Scientist: The target is bacterial ribosome-binding factor A: MVTERILRVNQLLKKELSSILSREIVFPDNCLVSISRAEATPNLQQARIYITVFPADKKQEVIASLQRRVYNIQQQLNKRLKMRPVPRIEIRADEGELKAQRIREILDSL

The starting nanobody, numbered sequentially along its chain, is: QVQLQESGGGLVQAGGSLRLTCALSERTFSINAVGWFRQPPGKEREFVASLFWNSGTPHYTDSVKGRFTISRDNAENTLYLQMNSLKTEDTAVYYCAASNGFAPSNAKLYQYWGQGTQVTVSS

This is the structural model for those sequences.
Amino acid sequence: MVTERILRVNQLLKKELSSILSREIVFPDNCLVSISRAEATPNLQQARIYITVFPADKKQEVIASLQRRVYNIQQQLNKRLKMRPVPRIEIRADEGELKAQRIREILDSL
Amino acid sequence: QVQLQESGGGLVQAGGSLRLTCALSERTFSINAVGWFRQPPGKEREFVASLFWNSGTPHYTDSVKGRFTISRDNAENTLYLQMNSLKTEDTAVYYCAASNGFAPSNAKLYQYWGQGTQVTVSS
């Protein structure tokens, strides 16, 4: 069960990571990259950050690029968050969250 | 769904200024990029400026750097384009657009579009 505290932490992580990524990463113009969600563990020691990439053939390249920068992203997150501990982030591809309707919206925009 | 409405367009003499405004719906929390595109008469829609919403990091096409400023107001869910030193080649229909992802300048990565506002720059 996800507590209200964990939900607030997840929302905060998504917001702060969106800001960090937008400053630190040069995003490609040929694929859509977004943060789908953040999922912190109940003890707040770790958090998984799920990234959506479309089209799918760009996914591995984008995820690998983010993973190579995770240490620097973590350092920026540590400076921005007042909470302690700051969850250790793990960048993951969002494999199970794409729906037919979401895919259609992306295709209509390309 | 995110809804976008532009305003502030009009007729202005070369060298003048206009400020375009784009009102976004309450769903801006899902939006990572916002921007302005324009369609000159008889030409394809082209990128003008964008910003990443949470950081405010801006991007500009070269022809408007130093003359146009993109900004936003988080409390009002509003995007602005301050256009100074306007030239006749700036004449176009200007569109506000938004994306769920980190979209620098490619219009194809923007899912939500306004109806457009006409800007006409006379000599």

Where do they meet?

Colleague: CDR2 faces the target helix carrying Ser18, Ser22 and Arg23. CDR3 reaches the following loop, including Phe27 and Asp29, and the strand at Leu32 to Ser34. All structures and binding effects here are computed, not measured.

Scientist: Our first template is the starting design. Its Asn54 hydrogen-bonds to target Ser18 and rests against Ser19. How would you classify N54K?

Colleague: Strongly affinity-reducing, by prediction. No reliable pose emerges. Lysine may be too long for this close polar contact.

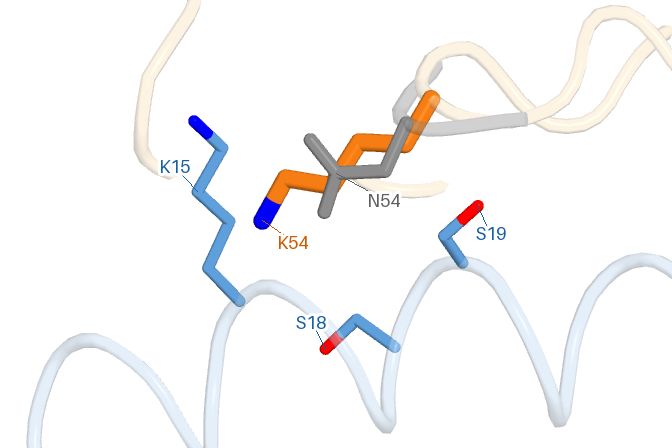
N54K beside target Lys15, Ser18 and Ser19, with the old side chain gray, the new orange and target residues blue. These views use one predicted model apiece and draw its polar contacts as dashes; the discussion ignores those that don't recur across predictions.

Scientist: Binder Phe102 lies against target Ser18, Ser22, Phe27 and Ser34, pairing backbones with Val33. Binder Leu109 touches target Asp29, Cys31 and Leu32. Is F102D/L109N a better binder?

Colleague: No, it's predicted to be far poorer, with no convincing placement. Both mutations make hydrophobic contacts polar, and either could be responsible.

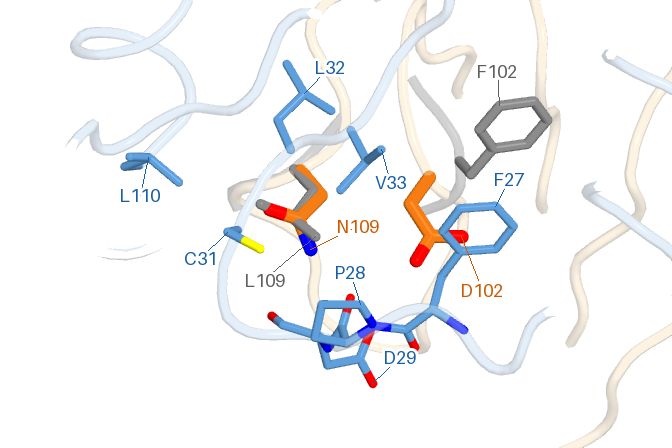
F102D/L109N laid onto the template's pose, near target Phe27, Asp29 and Leu32.

Scientist: In CDR2, Thr57 only grazes target Ser22 and Arg23. What's your estimate for T57R?

Colleague: It strengthens binding, by this estimate, and becomes the template. Arg57 hydrogen-bonds to the target backbone at Ser22, Arg23 and Ile25. Its long side chain probably reaches carbonyls exposed at the helix end, outweighing hydrogen bonds lost from binder Asn32 and Ser55.

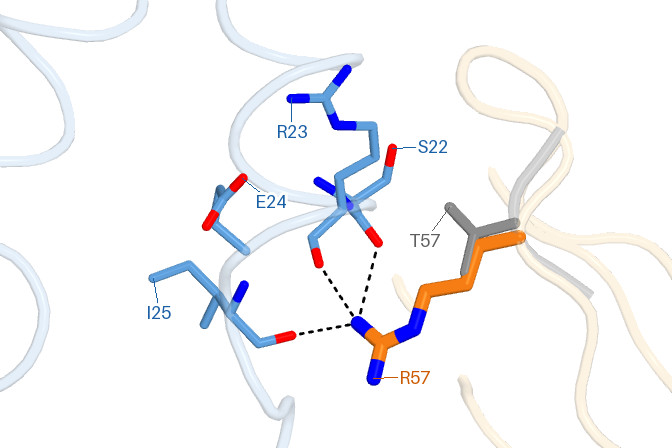
T57R beside target Ser22, Arg23 and Ile25.

Scientist: Binder Phe52 sits against target Ser22 and Phe27, while Ser99 in CDR3 skims target Leu32. Suppose we introduce F52H/S99I?

Colleague: Predicted binding weakens sharply, leaving no dependable pose. Histidine may be too polar beside Phe27, or isoleucine may fit badly.

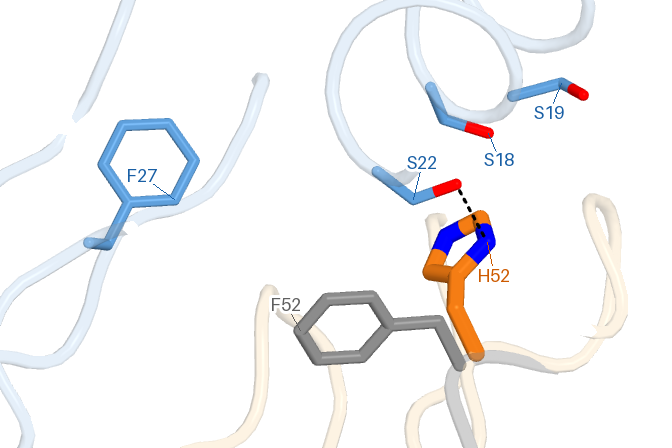
F52H near target Ser22 and Phe27.

Scientist: Binder Ser55 hydrogen-bonds to target Ser22 and touches Arg23, and Leu109 lies by target Leu32. Classify S55R/L109F.

Colleague: Strongly affinity-reducing in the model, with placement uncertain. Both add bulk at existing contacts, and arginine might also repel target Arg23.

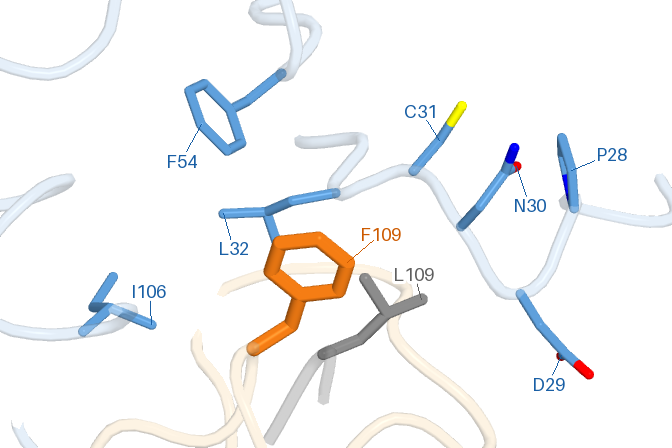
L109F near target Cys31, Leu32 and Phe54.

Scientist: Does S99Q, at that light contact with target Leu32, make a better binder?

Colleague: No, a poorer one is predicted. Gln99 still only brushes Leu32. Binder Asn32 and Phe102 gain contacts, but Phe52 loses target Phe27 and Arg57 loses target Ile25, suggesting that CDR2 loosens.

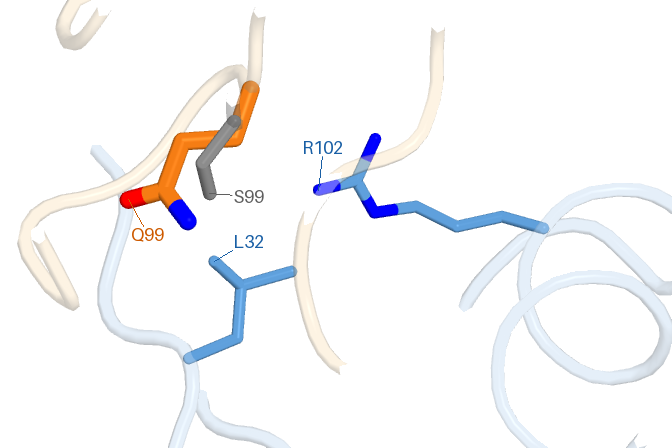
S99Q near target Leu32 and Arg102.

Scientist: And your estimate for S99T, at the same spot?

Colleague: It weakens binding, by this estimate. Thr99 hardly touches target Leu32, and the same CDR2 contacts disappear. In this template, extra bulk seems to disturb the fit without adding packing.

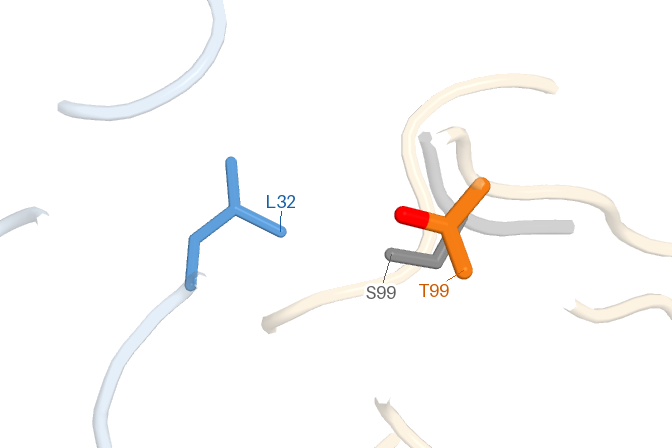
S99T beside target Leu32.

Scientist: Ser105 and Asn106 in CDR3 both hydrogen-bond to target Asp29. What would S105R/N106I do?

Colleague: Binding would probably weaken greatly. Arg105 forms a salt bridge with Asp29 and Ile106 leans against it, but the pose shifts and binder Phe102 and Pro104 lose packing. The charge pair apparently cannot replace the original hydrogen bonds and fit.

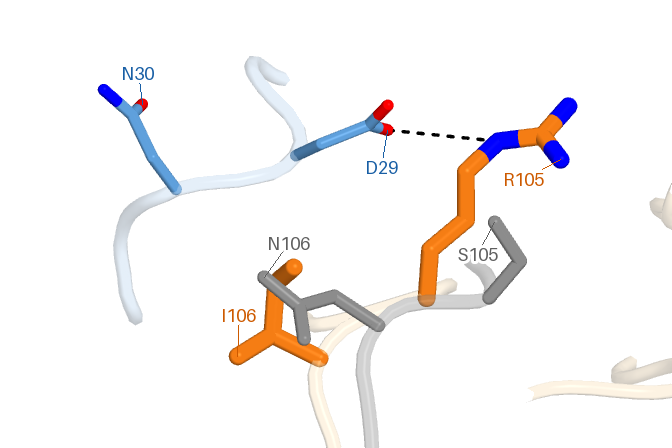
S105R/N106I near target Asp29 and Asn30.

Scientist: Binder Leu109 spans target Asp29, Cys31 and Leu32. How does L109V classify?

Colleague: As strongly affinity-reducing, by prediction. Val109 reaches only Cys31, and binder Ser105 and Asn106 lose backbone hydrogen bonds to Asp29. Leucine's reach probably helps seat the whole loop.

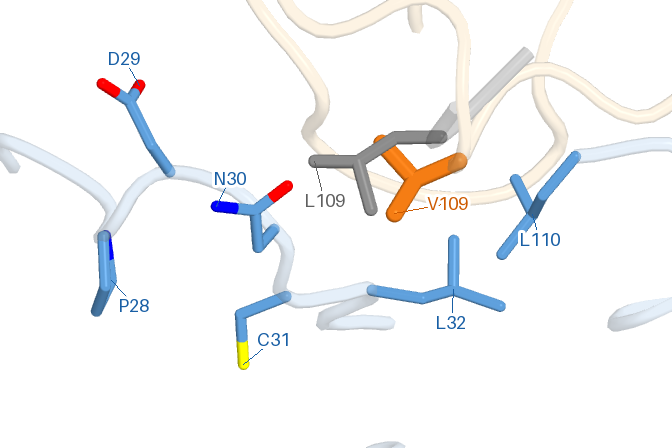
L109V near target Asp29, Cys31 and Leu32.

Scientist: Binder Phe52 touches target Phe27, and Arg57 bonds to the helix end. Is F52Y/R57N better?

Colleague: No, far poorer in the model, without a credible pose. Asparagine probably cannot span arginine's backbone contacts, and tyrosine's hydroxyl may lack room.

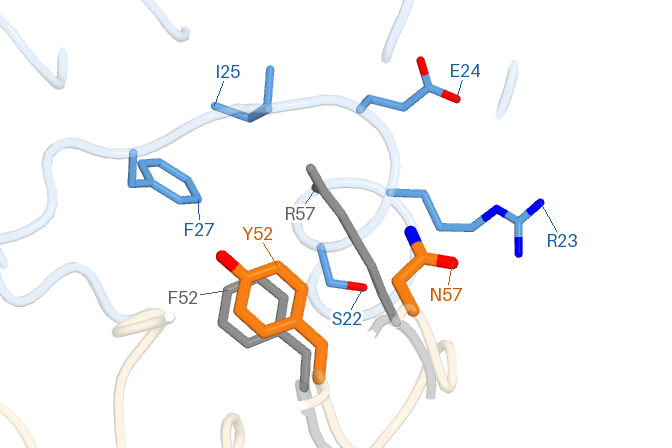
F52Y/R57N near target Ser22, Arg23, Ile25 and Phe27.

Scientist: Binder Ser55 and Phe102 both contact target Ser22. Your estimate for S55T/F102Y?

Colleague: Estimated binding weakens greatly, and no pose is trustworthy. Only a methyl and a hydroxyl are added, so at least one position may be tightly enclosed.

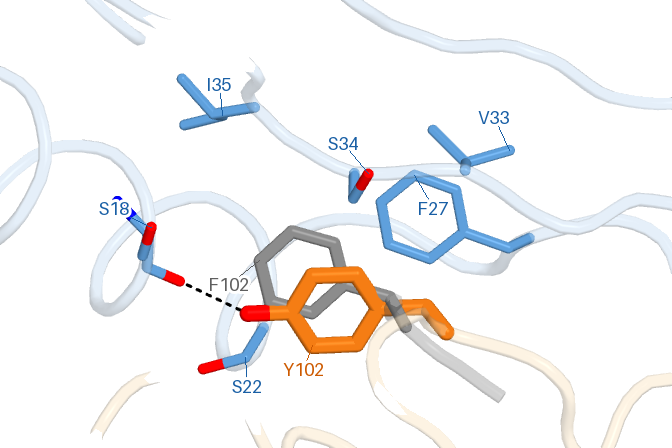
F102Y near target Ser18, Ser22, Phe27 and Val33.

Scientist: Suppose we make F52Y/G101N? Binder Phe52 meets target Phe27, and Gly101 skirts the target strand from Leu32 to Ser34.

Colleague: Binding would likely fall steeply, with no settled pose. Tyrosine is again a suspect, but a side chain at 101 could also obstruct the strand.

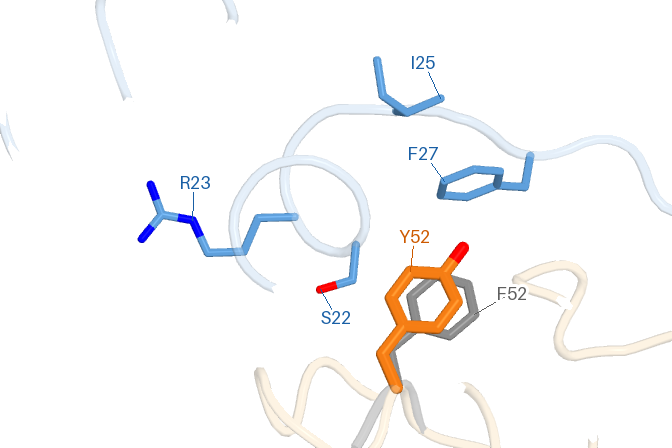
F52Y laid onto the template's pose, near target Ser22 and Phe27.

Scientist: Binder Gly101 and Leu109 both lie near target Leu32. Classify G101P/L109F.

Colleague: Predicted to be strongly affinity-reducing, with no clear docking position. Proline could distort the neighboring backbone pairing with target Val33, or phenylalanine could crowd the interface.

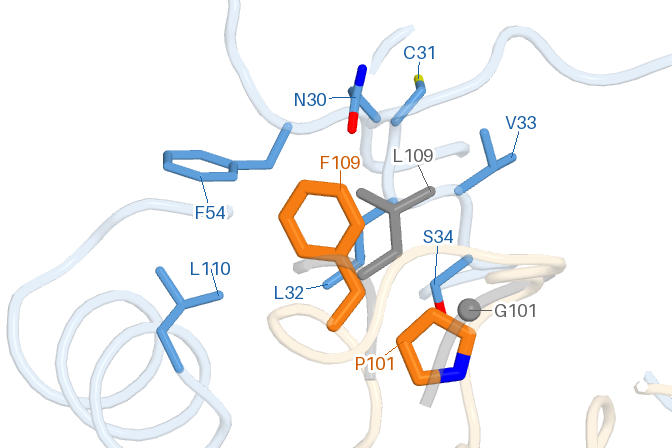
G101P/L109F near target Cys31, Leu32, Val33 and Ser34.

Scientist: Binder Ala103 has no lasting target contact, while Asn106 hydrogen-bonds to target Asp29. Is A103V/N106S better?

Colleague: Yes, it's the better binder by prediction, and the new template. Val103 packs against target Leu32, Ser106 keeps a backbone hydrogen bond to Asp29, and Leu109 trades Asp29 for target Asn30. Added hydrophobic contact may help, though neither mutation is isolated.

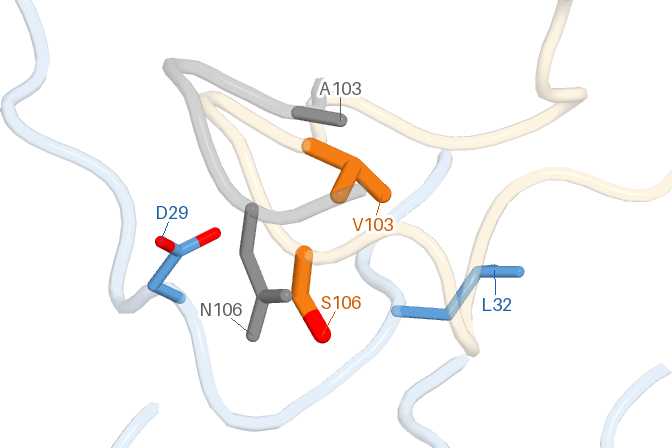
A103V/N106S near target Asp29 and Leu32.

Scientist: Binder Phe102 lies between the target's helix and strand, and Ala107 makes no consistent contact. Your estimate for F102M/A107R?

Colleague: Much weaker binding, by this estimate, with the pose unresolved. Flexible methionine may not substitute for a flat ring, although arginine could contribute.

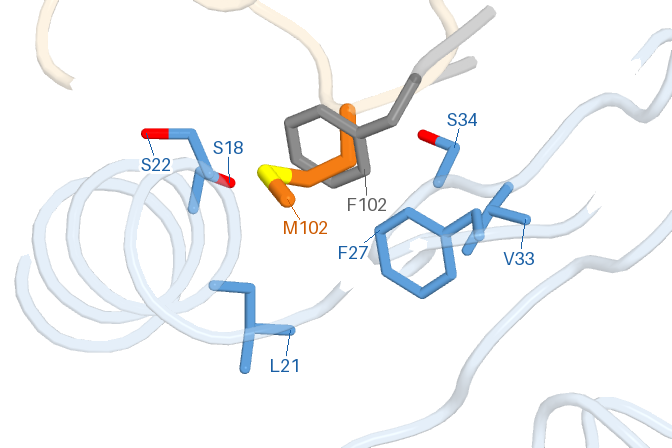
F102M near target Leu21, Ser22, Phe27 and Val33.

Scientist: Binder Arg57 now bonds to the backbone of target Ser22 and Ile25, and Ser106 to Asp29. Suppose we introduce R57H/S106G?

Colleague: Binding would probably weaken. His57 merely grazes Ser22, and Gly106 scarcely meets Asp29. Histidine's shorter reach and glycine's flexibility could each explain the lost hydrogen bonds.

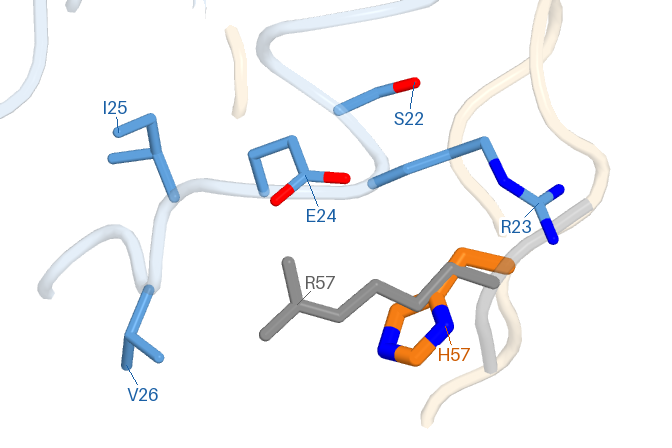
R57H near target Ser22, Arg23 and Ile25.

Scientist: Binder Ser99 skims target Leu32, and Pro104 rests on target Phe27 and Asp29. Classify S99Q/P104Y.

Colleague: Affinity-enhancing, by prediction, so it becomes the template. Gln99 now packs against Leu32, while Tyr104 lies against Phe27 and hydrogen-bonds to its backbone. Binder Phe102 gains target Leu21 and Val33, and Leu109 gains target Phe54, though Ser105 releases Asp29. Since S99Q alone fared worse earlier, Tyr104 or the intervening mutations may reseat CDR3 to accommodate it.

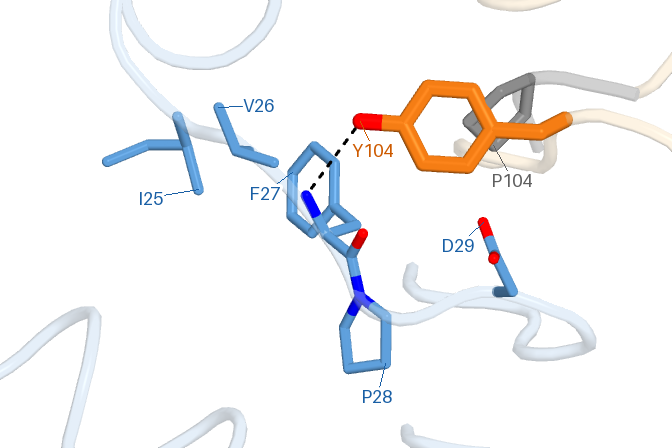
P104Y near target Phe27, Pro28 and Asp29.

Scientist: Binder Phe52 still touches target Ser22 and Phe27, while Tyr112 has no stable contact. Is F52H/Y112W better?

Colleague: No, predicted binding is far poorer, with no reliable pose. Losing the nonpolar ring at 52 is the likelier cause, but tryptophan could act indirectly.

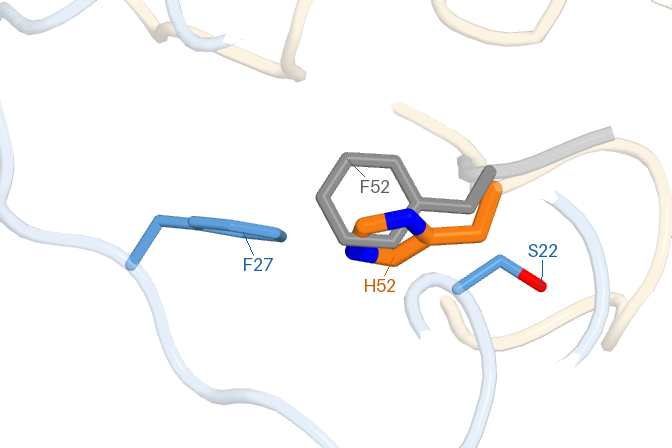
F52H laid onto the template's pose, near target Ser22 and Phe27.

Scientist: Which candidate is best overall?

Colleague: The one carrying T57R/S99Q/A103V/P104Y/N106S. Its predicted binding is far better than the start's, and its interface is confidently modelled. Its sequence is: QVQLQESGGGLVQAGGSLRLTCALSERTFSINAVGWFRQPPGKEREFVASLFWNSGRPHYTDSVKGRFTISRDNAENTLYLQMNSLKTEDTAVYYCAAQNGFVYSSAKLYQYWGQGTQVTVSS

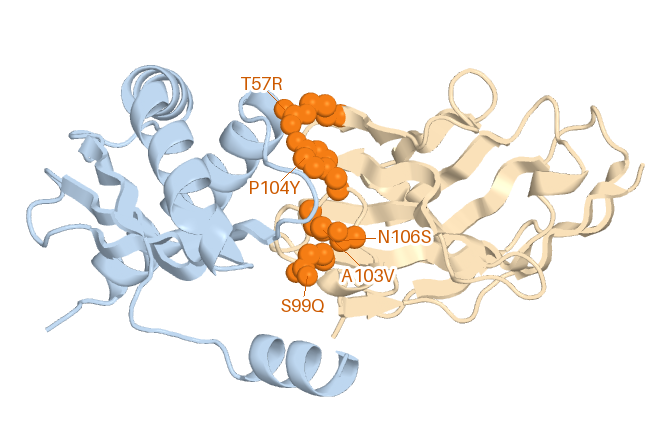
The final complex, with the target pale blue, the binder pale orange and side chains differing from the start as orange spheres.

Scientist: So what does this target want?

Colleague: The predictions favor aromatic packing around target Phe27, from binder Phe52, Phe102 and Tyr104, with Phe102 also pairing backbones with target Val33. They favor a long hydrogen-bond donor, Arg57, at the helix end, with compact polar Asn54 and Ser55 alongside. Binder Leu109 covers target Cys31, Leu32 and Phe54, and small polar Ser106 ends up bonded to target Asn30. Gln99 is favored only in the later context, and Val103's contact does not persist in the final model.

Avoid lysine at binder position 54 and shortening Leu109. Be wary of shortening Arg57, trading the fit around target Asp29 for a salt bridge, or replacing binder Phe52, Ser55, Gly101 or Phe102, though those warnings rest on paired mutations.